# Mutating a nanobody against a Tsarbombavirus HTH binding protein

The target was the HTH binding protein from Tsarbombavirus.

Target sequence: MFTMTNKKAAKSTATPKRMKKYRMDKGLTIYDLAKRLGVDHSSICNWENGQKYPRRGNLMALEDVLEASYRELFEDLTPEEIVEIDDRRYKRGQA

Starting nanobody: QVQLQESGGGLVQAGGSLRLSCTTSGLTGDNYVLSWFRQAPGEEREFVGAIDVSNGNTDYADSVKGRFTISRDNAKNTFYLQMNSLKTEDTAVYYCAAVELSSYLPGGFQSYWGQGTQVTVSS

Predicted structure:
């Protein structure tokens, strides 16, 4: 039985993680980051969308590349950040 | 097909209040962010406020904090922008927008925009 009570499941995939913002602020594409970490680009997508979390080795490498801690990287993006990332992506034309 | 329609714009005196509505269709579930932007002539579009439907979190631009409030009526598929203590600098075309969070595109999210409603604040 599915319920819509105020209880939120641990796997809420609705809110992307701040990792996305840190990556974009570094000017890295998903493919650039995947190459640096030696992982498939789908792993980056899944981490940024909160579908999966990196294991310890990949997490340490991710913290190094993005210069941010696990806690910072995996906080939910705020509503403002989400809509501004969408708007910024369009304006930048993506290199 | 997702569609957004704004309503409630008009002329109002400074210090007054106005409530904008955005009626949504084609959005299902709660996996999206609803937002308001505004654009004055000759200026870039500016963020006003947003609500993440999935968790209820809200954000507002500093220029409107304490004066503007976003709310929703799930039964009507409508969200609102309550604008109080209006100033002449709030004059703009106001747009509602939605961002689907389930769009896992490498370049960003899928977003949708209304056509805008004019708000004019006279002194």
């Amino acid at each position: 039985m599915f319920t819509m009570t105020n209880k939120k499941a641990a796997k809420s995939t609705a809110t992307p993680k701040r990792m996305k913002k840190y990556r974009m602020d570094k000017g890295l594409t998903i493919y650039d980051l995947a190459k640096r970490l030696g992982v498939d680009h789908s792993s980056i997508c899944n981490w940024e969308n909160g579908q999966k979390y990196p294991r310890r080795g990949n997490l340490m490498a991710l913290e190094d590349v993005l210069e941010a801690s696990y806690r910072e990287l995996f906080e939910d993006l705020t509503p403002e950040e989400i809509v501004e990332i969408d708007d910024r992506r369009y304006k930048r034309g993506q290199a | 097909q997702v569609q957004l329609q704004e309503s409630g714009g008009g002329l109002v005196q400074a210090g007054g209040s106005l409530r904008l509505s955005c009626t949504t269709s084609g959005l299902t579930g709660d996996n999206y962010v609803l937002s308001w932007f505004r654009q004055a002539p000759g200026e870039e579009r500016e963020f006003v406020g947003a609500i993440d439907v999935s968790n209820g979190n809200t954000d507002y631009a500093d220029s409107v904090k304490g004066r503007f409030t976003i709310s929703r009526d799930n039964a009507k598929n409508t969200f609102y922008l309550q604008m109080n203590s209006l100033k002449t600098e709030d004059t703009a075309v106001y747009y509602c927008a939605a961002v689907e969070l389930s769009s896992y595109l490498p370049g960003g999210f899928q977003s949708y925009w209304g056509q805008g409603t004019q708000v004019t604040v006279s002194s």

All structures here, and all gains, losses and ties, were computed rather than measured.

## Trial 1: D52I + L101F

Computed binding went up with D52I in CDR2 and L101F in CDR3, and this variant became the incumbent. Binder residue 52 gave up a hydrogen bond to target Thr15, kept Pro79 and added packing against Ile82. Binder residue 101 kept target Pro16 but exchanged Ala14 and Ile82 for Thr15. The backbone of binder Gly107 also gained a hydrogen bond to target Lys20. Extra hydrophobic surface may have suited this largely nonpolar patch, though neither mutation was tested alone.

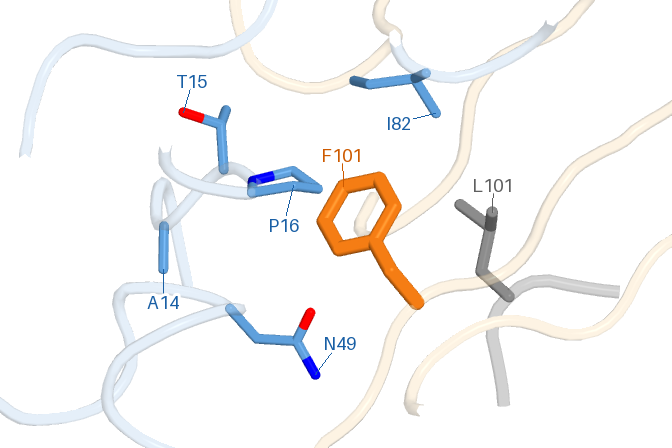
L101F, with the old side chain gray, the new one orange, and target Ala14, Thr15, Pro16, Asn49 and Ile82 blue. Dashes in these pictures mark polar contacts in a single prediction; the discussion ignores those that don't recur across predictions.

## Trial 2: L105F

L105F in CDR3 brought a large predicted gain and was carried forward. The leucine had made no lasting target contact, and the phenylalanine only grazed target Cys45, so direct packing explained little. Elsewhere, binder Asn31 gained a hydrogen bond to target Gln51, while target Asn49 picked up packing from binder Phe101 and a hydrogen bond from the Gly108 backbone. The ring may have helped position the loop.

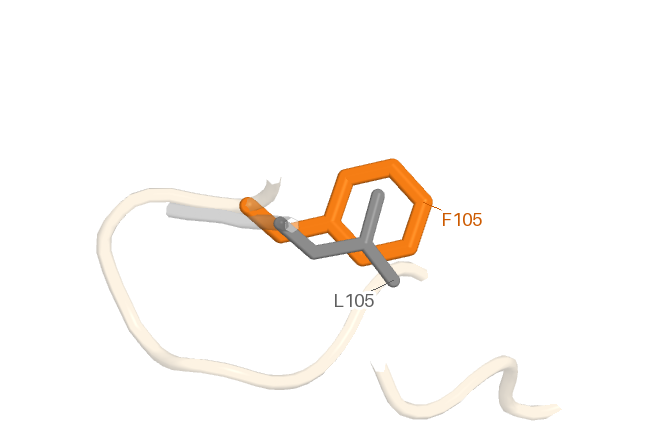
L105F, with no target residue near enough to be drawn.

## Trial 3: I52E

With I52E in CDR2, predicted affinity was about the same, so the incumbent stayed. Glutamate hydrogen-bonded to target Thr15 but lacked isoleucine's packing against Pro79 and Ile82, and binder Asn31 lost its bond to target Gln51. The new polar contact apparently offset those losses.

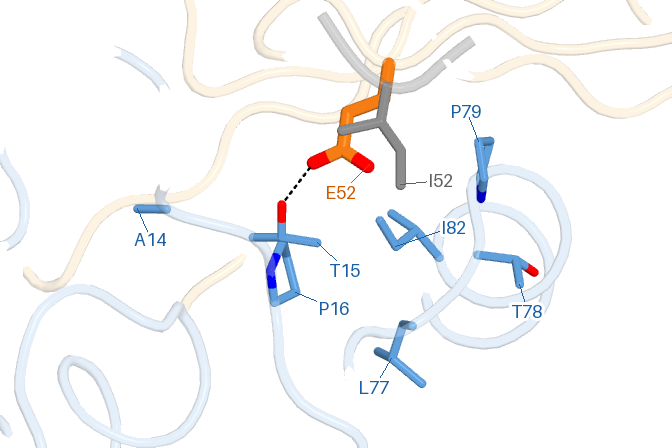
I52E among target residues including Thr15, Pro79 and Ile82.

## Trial 4: T58M + F109D

Computed binding went down sharply with T58M in CDR2 and F109D in CDR3. Binder residue 58 only brushed target Pro79 in either form. Binder Phe109, however, had lain against target Pro16, Lys20, Ile82, Ile85 and Asp86, and aspartate retained only the backbone hydrogen bond to Arg89. Replacing a well-packed ring with a short, charged group was the likelier cause.

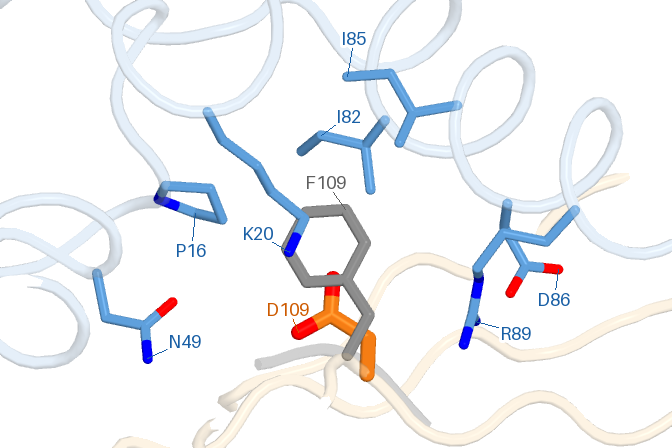
F109D with target residues including Pro16, Lys20, Ile82, Ile85 and Arg89.

## Trial 5: V33I

The predicted effect of V33I in CDR1 was strongly negative. Valine had rested against target Ile82, whereas the variant could not be placed reliably on the target. Since isoleucine is just one carbon larger, the site may have had little spare room.

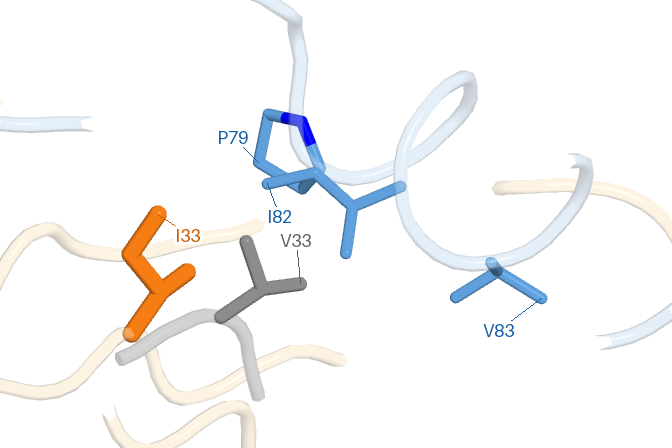
V33I with target Pro79, Ile82 and Val83.

## Trial 6: V33S + F101Y

V33S in CDR1 and F101Y in CDR3 left computed binding essentially unchanged and were not kept. Binder Ser33 still touched target Ile82, consistent with size mattering there. Binder Tyr101 held target Pro16 and Asn49 but lost Ile82. A new hydrogen bond from binder Ser54 to target Thr15 may have balanced the one lost between binder Gly108 and target Asn49.

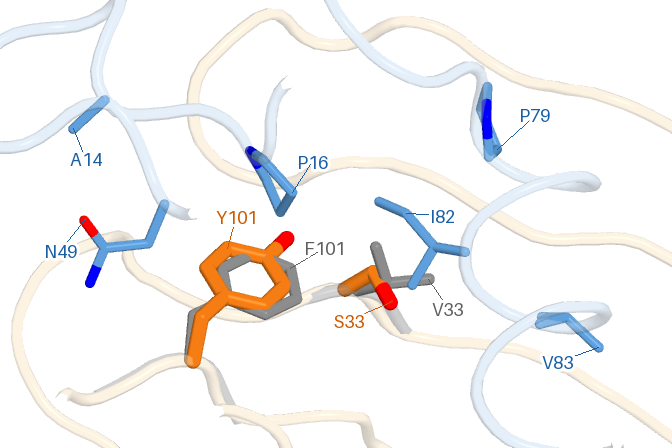
F101Y and V33S with target residues including Pro16, Asn49 and Ile82.

## Trial 7: S102Y

S102Y in CDR3 produced a large predicted loss. Serine had just reached target Asn49, while tyrosine packed against Gln51. Although binder Pro106 gained contact with target Tyr31, the links to target Asn49 and Gln51 that had arrived with L105F disappeared. The bulky ring probably disrupted that network.

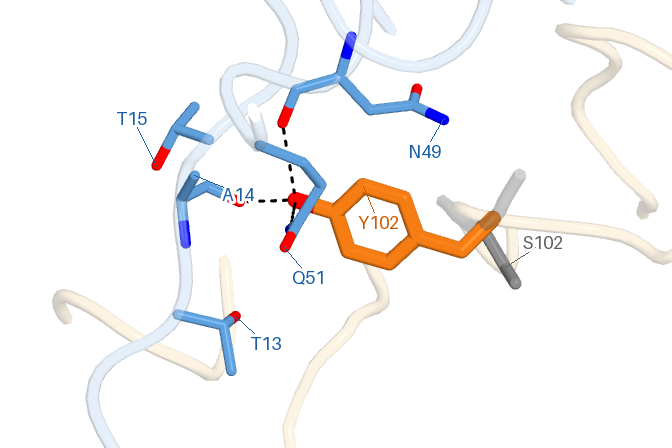
S102Y near target residues including Asn49 and Gln51.

## Trial 8: I52W

Predicted affinity was far lower with I52W in CDR2. Isoleucine had spanned target Thr15, Pro79 and Ile82, but tryptophan kept only Pro79. The nanobody shifted, separating its Val33 from target Ile82 and its Asn57 from target Pro79. The indole seemed too large for the original arrangement.

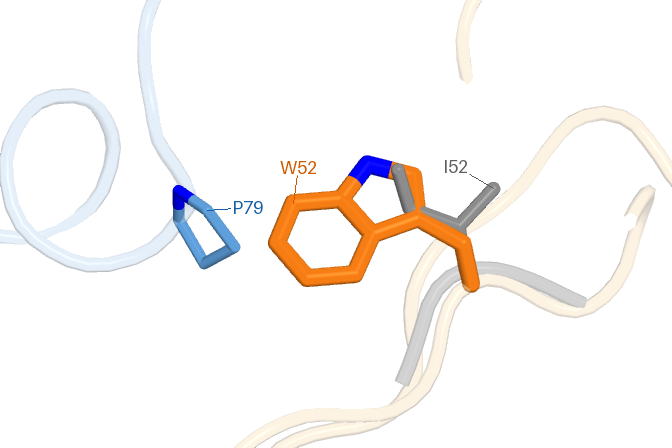
I52W beside target Pro79, with the old binder superimposed on the new pose.

## Trial 9: G107A

The CDR3 variant G107A was expected to be a much weaker binder. Alanine preserved the backbone hydrogen bond to target Lys20 and added packing against Arg89. Binder Phe109 now also packed against that arginine, but lost its backbone bond to it and its contacts with target Pro16 and Ile82. Even a methyl group appeared enough to unseat the nearby ring.

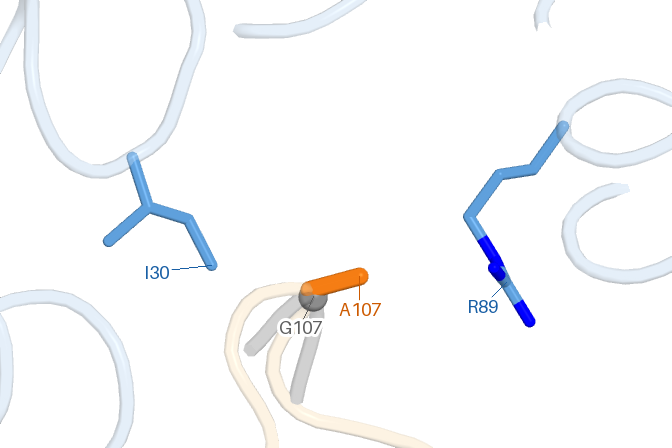
G107A with target Ile30 and Arg89.

## Trial 10: D59V

D59V in CDR2 sent computed binding far down. Despite sitting near the like charge of target Glu80, aspartate had hydrogen-bonded to that residue's backbone and to target Thr78, at the start of a helix. Valine's side chain can make neither bond, which may explain why no dependable binding pose emerged.

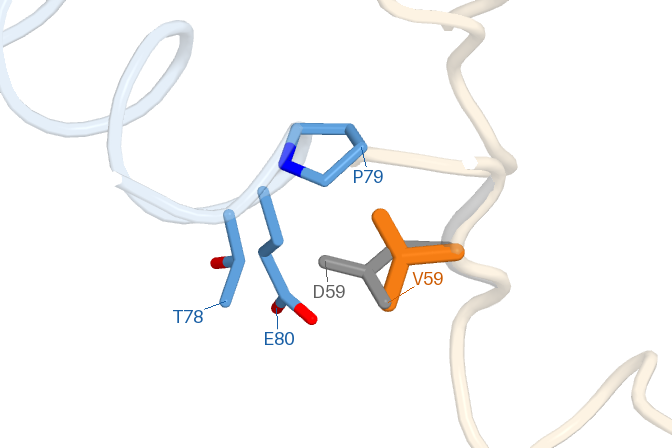
D59V overlaid on the earlier design's pose, with target Thr78, Pro79 and Glu80.

## Trial 11: D59Y + F105L

Combining D59Y in CDR2 with the CDR3 reversion F105L had a strongly negative predicted effect. The variant's placement was too uncertain to assign contacts. It removed both the carboxylate that had engaged target Thr78 and Glu80 and the ring favored in trial 2, so either mutation could have been responsible.

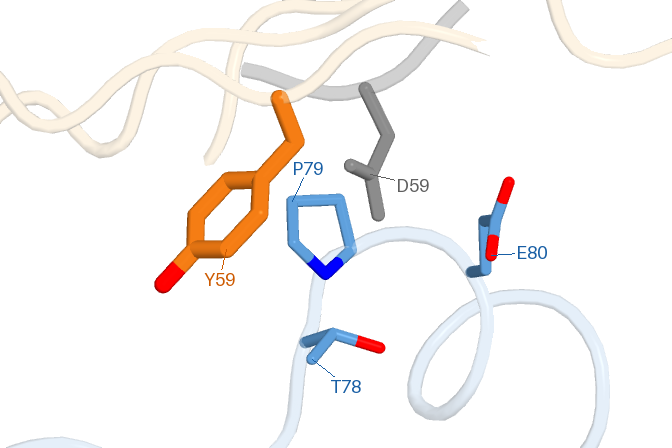
D59Y with target Thr78, Pro79 and Glu80.

## Trial 12: I51P + N55L

A large predicted loss followed I51P + N55L in CDR2, and no reliable pose was found. Binder Ile51 had only skimmed target Pro79, as binder Asn55 had target Thr15 and Asp76, so those contacts offered little explanation. Proline restricts the backbone and might have distorted CDR2, but its effect was not isolated.

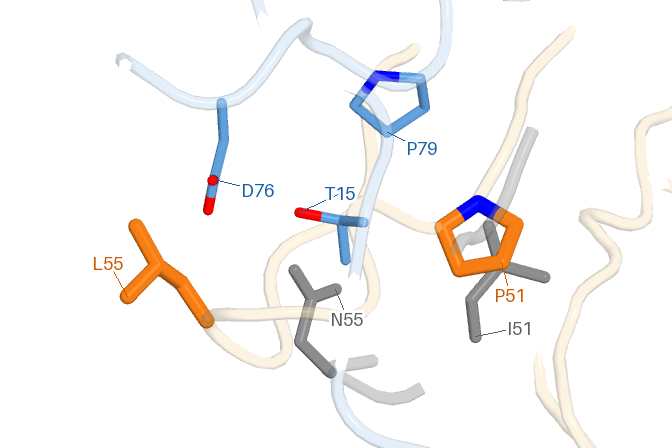
N55L and I51P overlaid on the earlier design's pose, with target Thr15, Asp76 and Pro79.

## Trial 13: S111Q

Predicted affinity was lower with S111Q in CDR3. Serine's hydrogen bond to target Asp86 gave way to a glancing contact with Val83, and binder Val99 and Phe109 also lost their packing against that aspartate. New packing around target Val83 apparently did not compensate, suggesting that the short hydroxyl side chain fitted better.

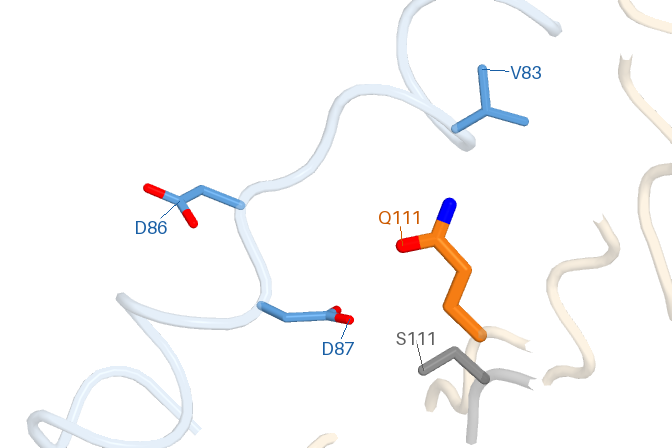
S111Q with target Val83, Asp86 and Asp87.

## Trial 14: G107M

Computed binding went down steeply with G107M in CDR3. The residue's backbone hydrogen bond moved from target Lys20 to Arg23, and methionine packed against target Met24 and Thr29. Meanwhile, binder Gly108 lost target Asn49 and binder Phe109 lost target Pro16. As with alanine, accommodating a side chain seemed to cost the loop its existing fit.

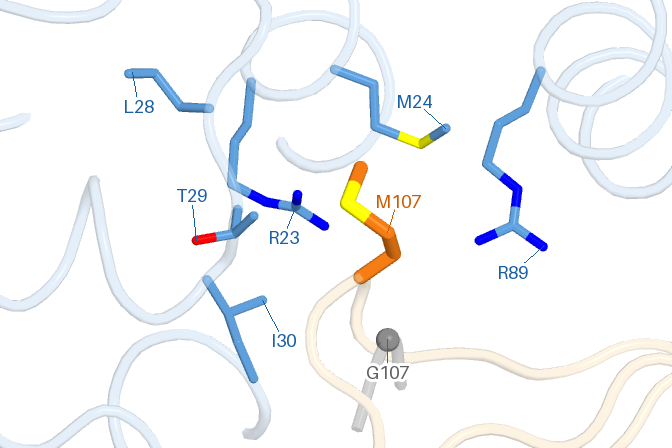
G107M among target residues including Arg23, Met24 and Thr29.

## Trial 15: V99M + S103E

The CDR3 pair V99M + S103E was expected to give a far weaker binder. Methionine kept valine's contacts with target Ile82 and Asp86, while glutamate kept target Ser42 and added a hydrogen bond to Asn46. However, binder Phe109 lost target Pro16, Ile82 and its backbone bond to Arg89. Crowding by methionine was a plausible but untested cause.

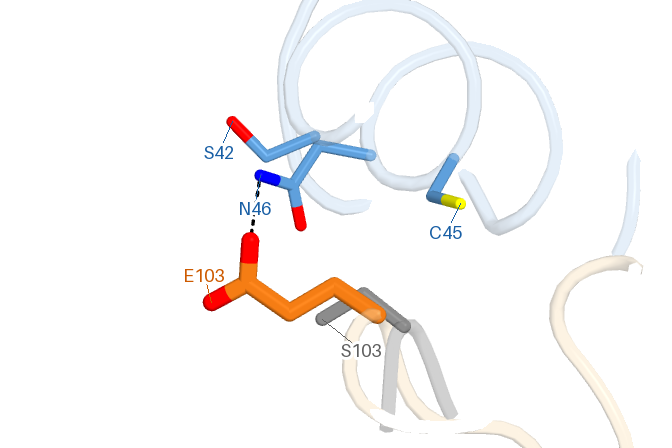
S103E with target Ser42, Cys45 and Asn46.

## Trial 16: D30I + S103T

The predicted effect of D30I in CDR1 with S103T in CDR3 was negative. Binder residue 30 lost a faint contact with target Thr13, and binder residue 103 moved from target Ser42 to Cys45 and Asn46. These small changes did not clearly explain the result.

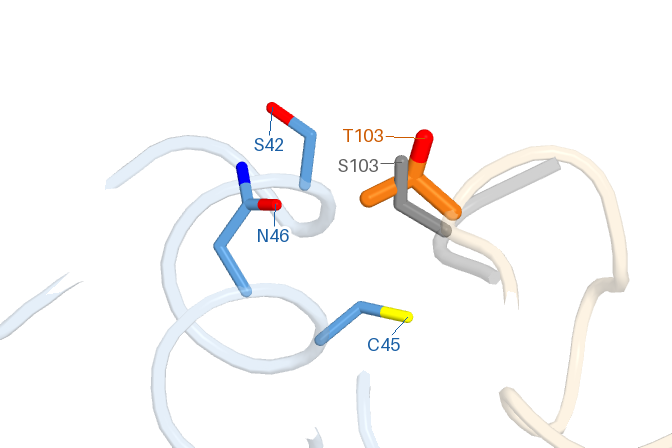
S103T with target Ser42, Cys45 and Asn46.

## Trial 17: S103P

S103P in CDR3 gave a predicted loss. Proline kept serine's contact with target Ser42 and added Asn46, and binder Ser54 gained a hydrogen bond to target Thr15. The contacts therefore did not account for the loss, which might have reflected proline's backbone constraints.

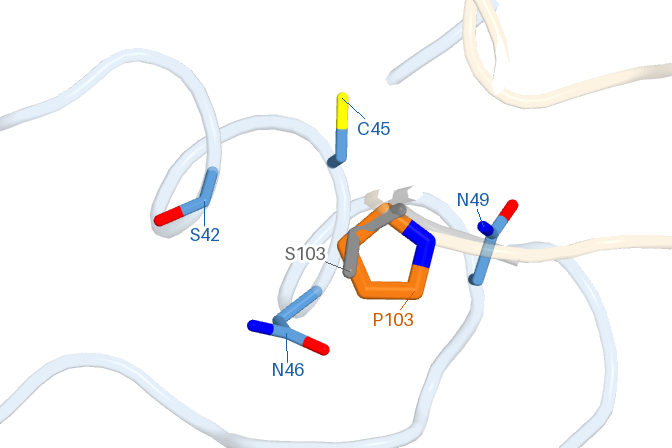
S103P with target Ser42, Cys45, Asn46 and Asn49.

## Trial 18: I52V + S103G

With I52V in CDR2 and S103G in CDR3, predicted affinity was much lower. Valine kept target Pro79 but no longer reached Thr15 or Ile82, and glycine traded packing against target Ser42 for marginal contacts along the same helix. Binder Phe101 also slipped from target Ile82 to Thr15. Trimming either side chain could have loosened the fit.

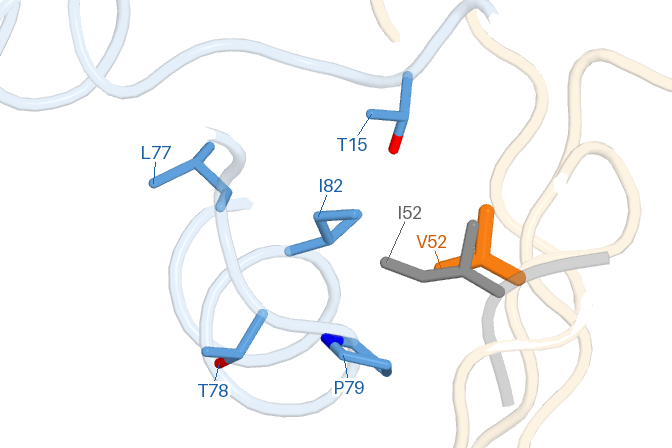
I52V with target residues including Thr15, Pro79 and Ile82.

## Trial 19: G107L + S111A

G107L + S111A in CDR3 led to a large predicted loss. Leucine kept the backbone bond to target Lys20 and leaned against Arg89, while alanine gave up serine's hydrogen bond to target Asp86. Binder Phe109 lost target Pro16, as it had with every replacement of binder Gly107. Both mutations may have contributed.

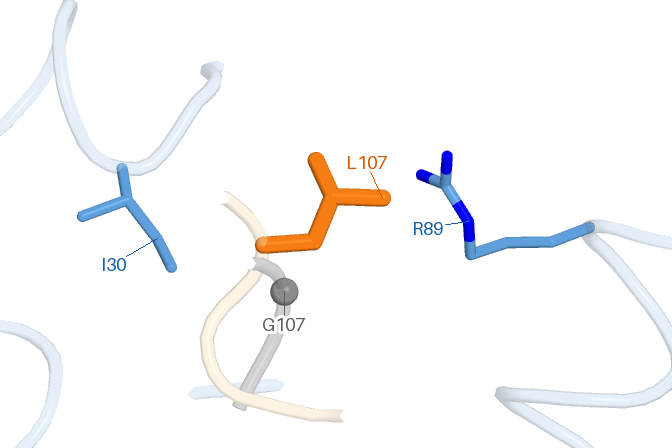
G107L with target Ile30 and Arg89.

## The final design and what the predictions favored

The best design was the incumbent from trial 2, carrying D52I + L101F + L105F. Its predicted affinity was far higher than the starting nanobody's, and its interface was modelled with moderate confidence.

Final sequence: QVQLQESGGGLVQAGGSLRLSCTTSGLTGDNYVLSWFRQAPGEEREFVGAIIVSNGNTDYADSVKGRFTISRDNAKNTFYLQMNSLKTEDTAVYYCAAVEFSSYFPGGFQSYWGQGTQVTVSS

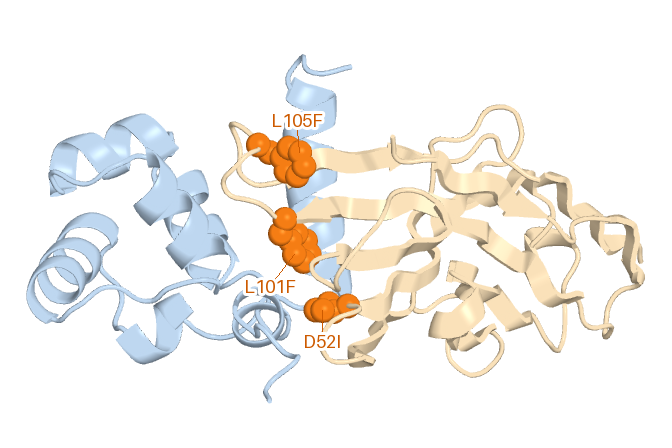
The final complex, with the target pale blue, the binder pale orange and the mutated side chains as orange spheres.

The predictions favored close hydrophobic packing along the target helix bearing Pro79, Ile82 and Val83, and on nearby Pro16. Binder Val33, Ile52, Val99, Phe101 and Phe109 supplied it, along with framework Phe37 and Phe47. Binder position 109 appeared to need its ring, 33 a small side chain, and 52 a medium one, either isoleucine or glutamate. Phenylalanine was preferred to leucine at 105 despite minimal direct contact.

The favored polar anchors were binder Asp59, bonded to target Thr78 and the Glu80 backbone, and binder Ser111, bonded to target Asp86. In CDR3, glycine at 107 and serines at 102 and 103 fared best.

The predictions argued against extra bulk at binder positions 33, 52 and 102, any tested side chain at 107, and removing either polar anchor. New contacts did not bring a predicted gain when they came at the expense of binder Phe109's packing or the links to target Asn49 and Gln51.